Side-chain substitutions in a minibinder designed against DarP

The target was the dual-action ribosomal maturation protein DarP from Methylococcales.

Target sequence: MKDLEAADVNRPSRSQLKREDQALFVMAKKLVELSLVSLVTLKLSDQLMEAVKMASAMPANKGARKRQLKYIAGILRTLEMDVIQERLDLLNNKSAHSARELHKVEHWRARLLSEDKTALTELLDTYPEADIQYLRQLVRGAKKEMALDKPAKSARLLFRQLKGLFDETDQLS

Starting binder sequence: SSEELVEEAEDLYDEIIFGMEQLKKNPEKLRAYIDKEKRDVEQMIKESKDPEQKKLYEETLEILETVKKLLDQ

Here is the predicted structure of the unmutated complex.
């Protein structure tokens, strides 16, 4: 029979347990505030995902929501909190950078597909390395797809072309 | 090259995640978007000959399916 008395000196204090419980509750609140799409990218267990969705549907600051948040915190206690925190940190870092990048790409795509006749010239003035002939081809194709309600093949290719252009140029600056 | 094929799949992932986020407050439009993108991604999986590219397309498909499943609940 192993002597467990030596292990007791390393047992977390009552204050440490309270801080850990509060950290789990804060994590539960963060999860409930995420979009459904963001939650799915975290690859949470079905149990955790269902619990978070249920809390999201509850009115704020009512007893049922607080009990659901405590239930979520209990699920999180059985997982390594550091793993979920790492995934959240990666999501936040990638989301902030990617969101700015993707908003820029979509902004330019929308302008190029609009009635703004200056958009392509302005793009070339900012990005002289752009393949203007290919961009014109994609813009014409995308406008035809839109007018005929056809699959957005050219519009998708335009998105990729712009993203690649901005990735290369922004790396150099 | 395999690097270019992987980048193509990463670009698709980014476009689809962004597109779903833009529609997050309109479940009916989000469902229609997911159904359309699932068909395109399924075809890309069938056509892909690069194992790493295919894995990324399959991850994108799994996310689309999971979001759809949770919307229907």
């Amino acid at each position: 029979m192993k002597d467990l008395e030596a292990a007791d000196v390393n047992r977390p204090s009552r204050s440490q347990l309270k801080r850990e419980d509060q950290a789990l509750f804060v994590m539960a609140k963060k999860l409930v505030e995420l979009s459904l799409v963001s939650l799915v990218t975290l690859k949470l267990s079905d149990q955790l995902m269902e619990a978070v969705k249920m809390a999201s549907a509850m009115p704020a600051n009512k007893g049922a929501r607080k009990r659901q948040l405590k239930y979520i915190a209990g699920i999180l206690r059985t997982l390594e909190m550091d793993v979920i925190q790492e995934r959240l940190d990666l999501l936040n870092n990638k989301s902030a950078h990617s969101a700015r990048e993707l908003h820029k790409v979509e902004h330019w795509r929308a302008r190029l597909l609009s009635e703004d006749k200056t958009a392509l010239t302005e793009l070339l003035d900012t990005y002289p390395e752009a393949d203007i002939q290919y961009l014109r081809q994609l813009v014409r194709g995308a406008k035809k797809e839109m007018a005929l309600d056809k699959p957005a093949k050219s519009a998708r290719l335009l998105f990729r072309q712009l993203k690649g252009l901005f990735d290369e140029t922004d790396q150099l600056s | 090259s395999s690097e270019e094929l992987v980048e193509e799949a990463e670009d698709l992932y980014d476009e689809i995640i962004f597109g779903m986020e833009q529609l997050k407050k309109n479940p009916e439009k989000l469902r229609a978007y997911i159904d359309k993108e699932k068909r395109d991604v399924e075809q890309m999986i069938k056509e892909s000959k690069d194992p790493e590219q295919k894995k990324l397309y399959e991850e994108t498909l799994e996310i689309l399916e999971t979001v759809k499943k949770l919307l229907d609940q």

All structures and changes in binding described here were computational predictions, and none was confirmed by measurement.

With D11→E/I17→A, the binder was predicted to grip the target far more loosely than the starting design, which remained the reference (the best design so far, on which each variant was built). E11 still lay against target R160, but its salt bridge moved from target K163 to R160. I17 had rested on target V37, which the smaller alanine scarcely reached, and binder E21 lost its contacts with target V37 and S38. Poorer cover of the hydrophobic V37 was a plausible cause, although neither mutation was tested alone.

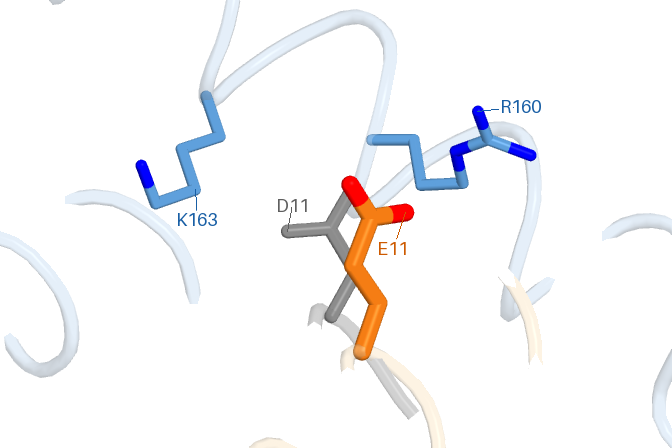
The D11→E site with target R160 and K163, showing the old side chain in gray, the new one in orange and the target residues in blue. Each close-up shows one of several predicted models, with close polar atoms joined by dashes; the discussion ignores those that don't recur across predictions.

The computed outcome for Y13→F/L70→V was a loss of binding, and the reference was kept. In the binder's third helix, L70 had fitted against target L36, M49 and K53 and made a backbone hydrogen bond to K53. Valine, one carbon shorter, gave up both M49 and that bond. Binder position 13 only traded a marginal contact with target T41 for one with K94, so reduced reach at position 70 was the more visible explanation, though not an isolated one.

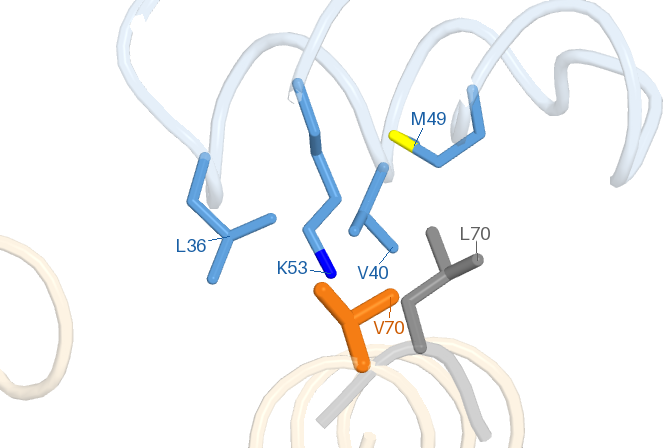
The L70→V site with target L36, V40, M49 and K53.

E59→N registered as a predicted gain in affinity and became the reference. Binder E59 had only grazed target K43, whereas asparagine formed a hydrogen bond to it, and binder E62, a helical turn away, gained a salt bridge to the same lysine. Replacing one of two neighbouring acids with a short, neutral amide may have let the lysine settle where both side chains could engage it.

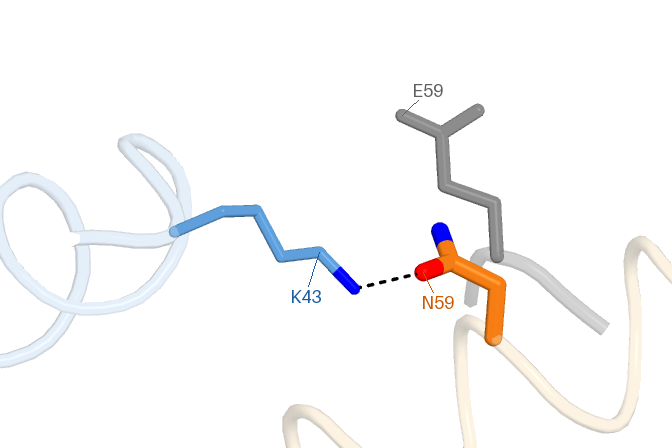
The E59→N site with target K43.

The modelled affinity of the I17→R/L70→T variant decreased sharply, and it was discarded. Arginine replaced the close fit of binder I17 on target V37 with glancing contacts to V37, T41 and L91. Threonine at binder position 70 touched target L36 and K53 but lost M49. The links from binder N59 and E62 to target K43 also disappeared, as did a salt bridge from binder D14 to target K94. Both mutations put polar groups against hydrophobic surface, so either could have contributed.

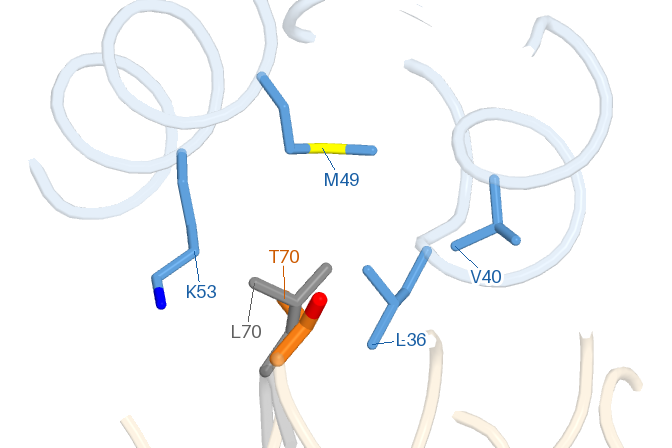
The L70→T site with target L36, V40, M49 and K53.

Once E7→K/L12→V was introduced, the binder was expected to hold the target more tightly than the reference did, and both mutations were carried forward. The contacts did not explain this result. Binder E7 had been at the edge of target R160, and the new lysine sat near the like charge of target K163. Valine at binder position 12 made less contact with target R156 than leucine had.

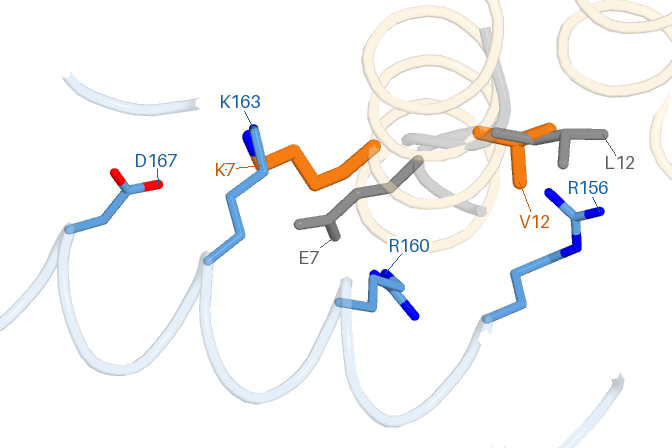
The E7→K/L12→V sites with target R156, R160, K163 and D167.

Relative to the new reference, D14→L/K36→A was a large predicted loss and was rejected. The variant could not be placed reliably on the target, so its contacts were unknown. Binder D14 had lain against target L102 and formed a salt bridge with K163, whereas binder K36, in the second helix, had only skirted target K150, P151 and A152. Removal of the aspartate's charge therefore seemed the likelier cause.

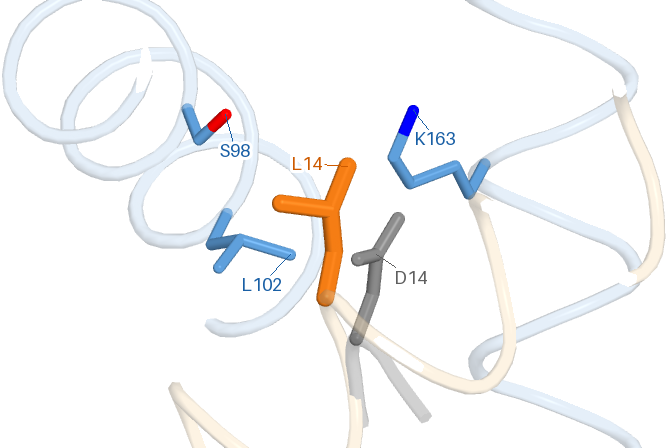
The D14→L site with target S98, L102 and K163.

F18→M/E62→F was flagged for a predicted drop in affinity and was not retained. Methionine preserved the contacts of binder F18 with target L102, H103 and E106 and also reached F159. Phenylalanine at binder position 62 lost the salt bridge to target K43 and found no stable partner. The cost may have come from that missing charge pair, from exchanging a rigid ring for a flexible chain at position 18, or from both.

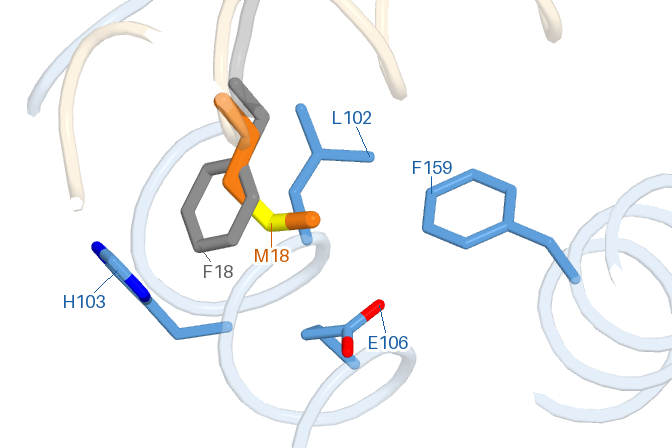
The F18→M site with target L102, H103, E106 and F159.

The computed affinity of the M20→N/L71→M variant fell steeply, leaving the reference unchanged. Binder M20 had covered target V37, and binder L71 had covered the adjacent L36. No dependable binding arrangement emerged for the variant. A short, polar asparagine would be a poor partner for this hydrophobic patch, but its effect could not be separated from that of the methionine.

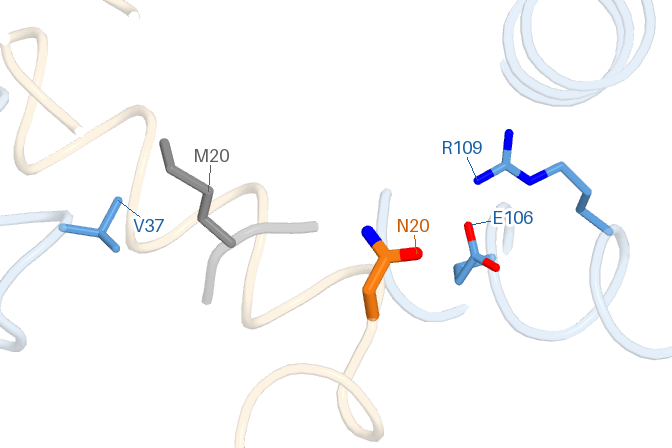
The M20→N site, with the variant laid onto the reference pose, beside target V37, E106 and R109.

With E15→D/I17→L, the predicted grip was much looser than that of the reference, and the pair was dropped. Aspartate kept the salt bridges of binder E15 to target R109 and R156 and its contact with F159, but no longer lay along R156. Leucine only brushed target V37 and T41, and binder D14 lost its packing against target L102. Since both mutations conserved chemical character, the result suggested that length or branching mattered at one or both positions.

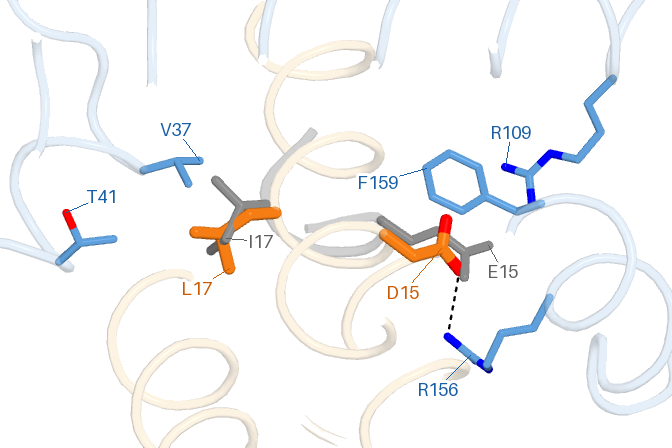
The E15→D/I17→L sites with target V37, T41, R109, R156 and F159.

The modelled result of K7→R/Y13→F was a loss of binding, so the reference stood. Binder R7 formed a salt bridge with target D167 in place of the lysine's close approach to target K163, an apparently favourable exchange. Binder position 13 again shifted its faint contact from target T41 to K94. These contacts gave no clear reason for the loss, although the recurrence of Y13→F in a poorer variant raised the possibility that the tyrosine hydroxyl was useful.

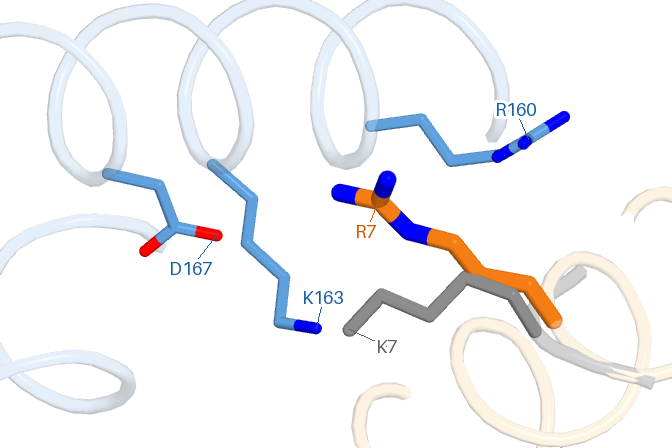
The K7→R site with target R160, K163 and D167.

F18→A registered as a predicted loss of affinity and was set aside. The ring of binder F18 had spanned target L102, H103 and E106, while alanine reached only L102. Because this mutation was made alone, it gave direct support to the idea that this surface favoured a large side chain able to cover it.

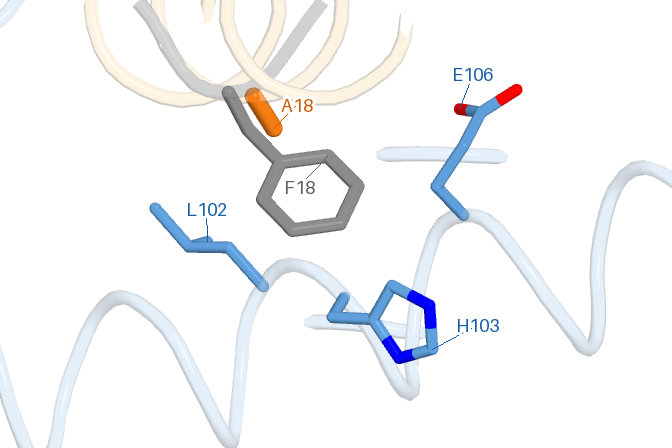
The F18→A site with target L102, H103 and E106.

The predicted affinity of the K24→E/L70→W variant increased, and it became the reference. Tryptophan kept the contacts of binder L70 with target L36 and M49, extended across D46, E50 and K53, and made a backbone hydrogen bond to K53. Binder K69 also gained a salt bridge to target D46. Binder position 24 stayed at the fringe of target S35, and binder E21 lost its hydrogen bonds to target S35 and S38. The broad indole ring was the likelier source of the gain, consistent with the poorer variants carrying smaller residues there, but it was not tested alone.

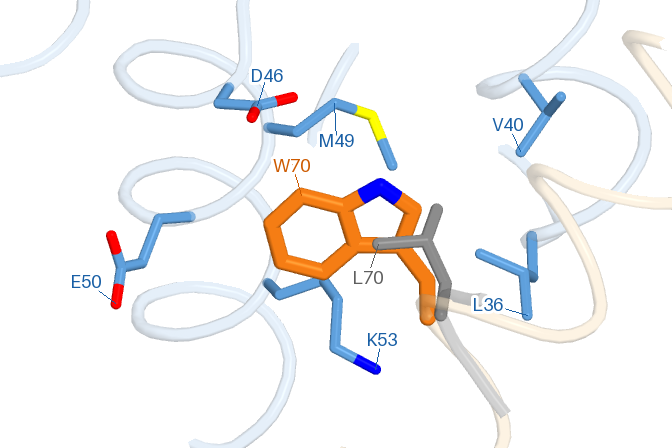
The L70→W site with target L36, V40, D46, M49, E50 and K53.

After E21→R/N59→M, the binder was expected to hold the target less tightly than the reference did, and neither mutation was kept. Binder position 21 still touched target V37, but binder I17 no longer did. Methionine lay against target K43 without the asparagine's hydrogen bond, and the salt bridge from binder E62 was lost as well. A new hydrogen bond from binder E24 to target S35 apparently did not compensate.

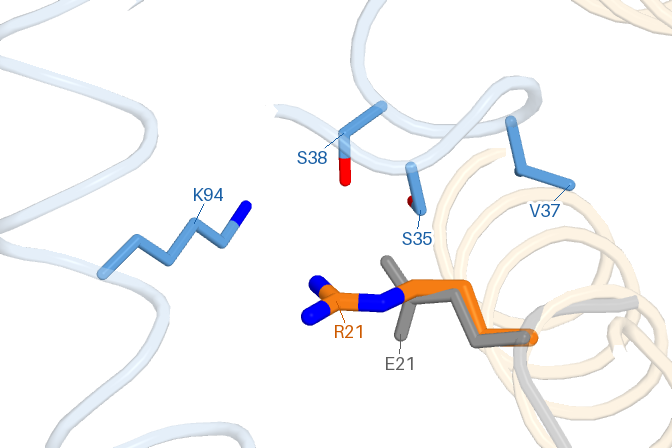
The E21→R site with target S35, V37, S38 and K94.

Against the same reference, E8→D/Q22→L gave a computed loss of binding and was discarded. Aspartate kept the contact of binder E8 with target R160 and added a salt bridge to it, while binder position 22 remained only marginally in touch with target H103. Neither local change explained the result. The distant salt bridge between binder E62 and target K43 was again absent, which may have contributed.

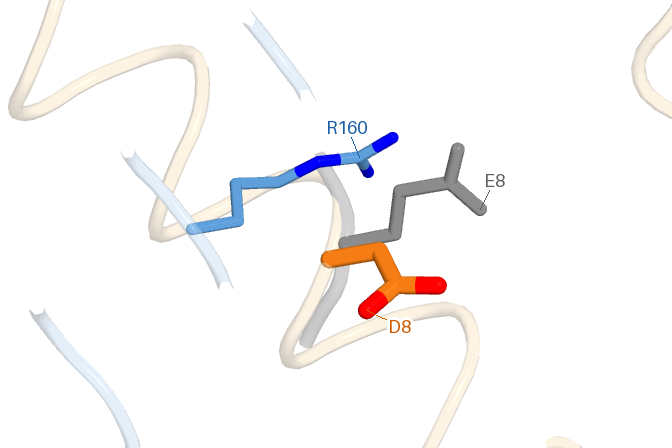
The E8→D site with target R160.

E37→K was flagged for lower predicted affinity and was not adopted. In the binder's second helix, E37 had formed a salt bridge with target R156, whereas lysine merely grazed target A152. Binder E15 and D40 lost their salt bridges to R156 too. A positive charge within this acidic cluster probably disturbed the whole arrangement around the arginine.

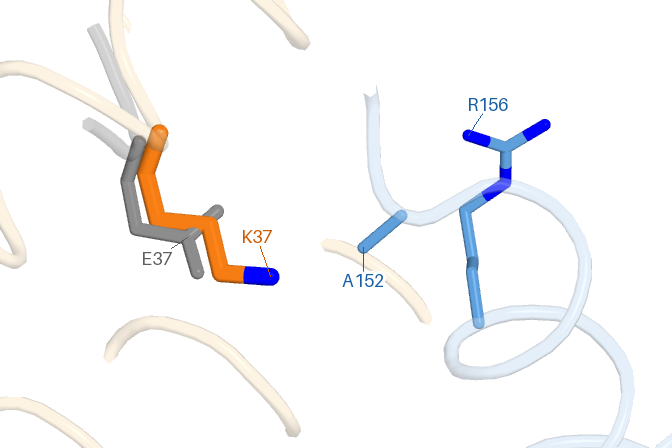
The E37→K site with target A152 and R156.

The modelled affinity of the E8→Q variant was essentially maintained, and the reference was kept. Glutamine rested against target R160 just as binder E8 had. In this background, a side chain of similar length therefore appeared sufficient, with or without a negative charge.

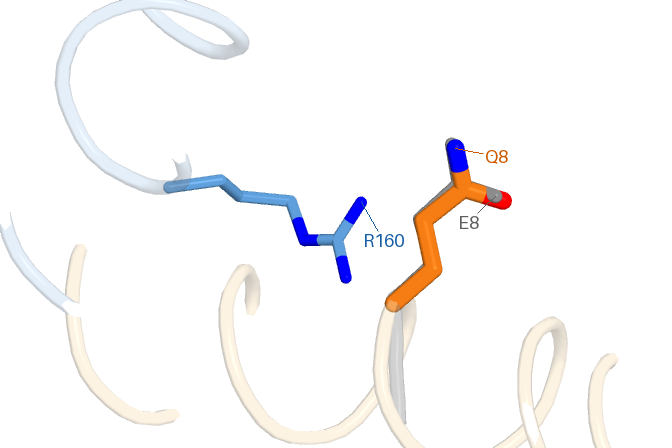
The E8→Q site with target R160.

The best design overall carried E7→K/L12→V/K24→E/E59→N/L70→W. It was predicted to bind far better than the starting design, and its interface was modelled with confidence.

Final binder sequence: SSEELVKEAEDVYDEIIFGMEQLEKNPEKLRAYIDKEKRDVEQMIKESKDPEQKKLYENTLEILETVKKWLDQ

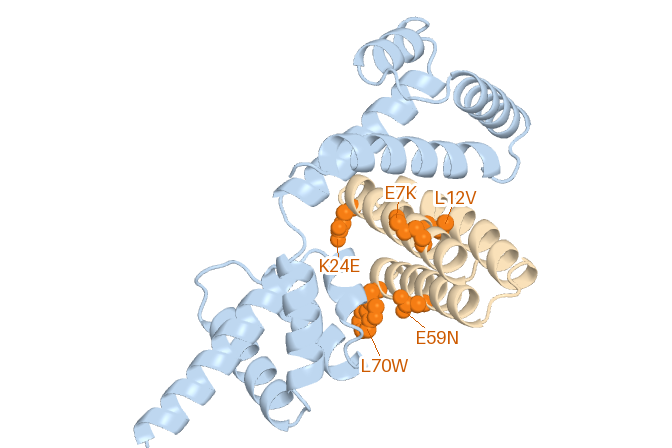
The whole final complex, with the target in pale blue, the binder in pale orange and the side chains that differ from the start as orange spheres.

Taken together, the predictions favoured a binder that met the target's basic surface with acids and its hydrophobic patches with well-fitted nonpolar side chains. Binder E15, E37 and D40 surrounded target R156, with E15 also reaching R109, while binder D11 and D14 served the region of target R160 and K163. Target K43 was best accommodated by a neutral amide at binder position 59 beside an acid at 62. Binder I17, M20, I63, T66, V67 and L71 covered the patch formed by target L36, V37 and V40. Large aromatic residues were favoured at binder position 18, over target L102, H103 and E106, and probably at position 70, over target M49 and its neighbours.

The predictions argued most directly against a positive charge at binder position 37 and against truncating F18. With less certainty, because the mutations came in pairs, they also disfavoured replacing I17 or Y13, shortening E15, removing the charge of D14 or E62, making position 20 polar and shrinking position 70. Binder position 8 tolerated a neutral glutamine, and the predicted benefit of K7 with V12 remained without a structural explanation.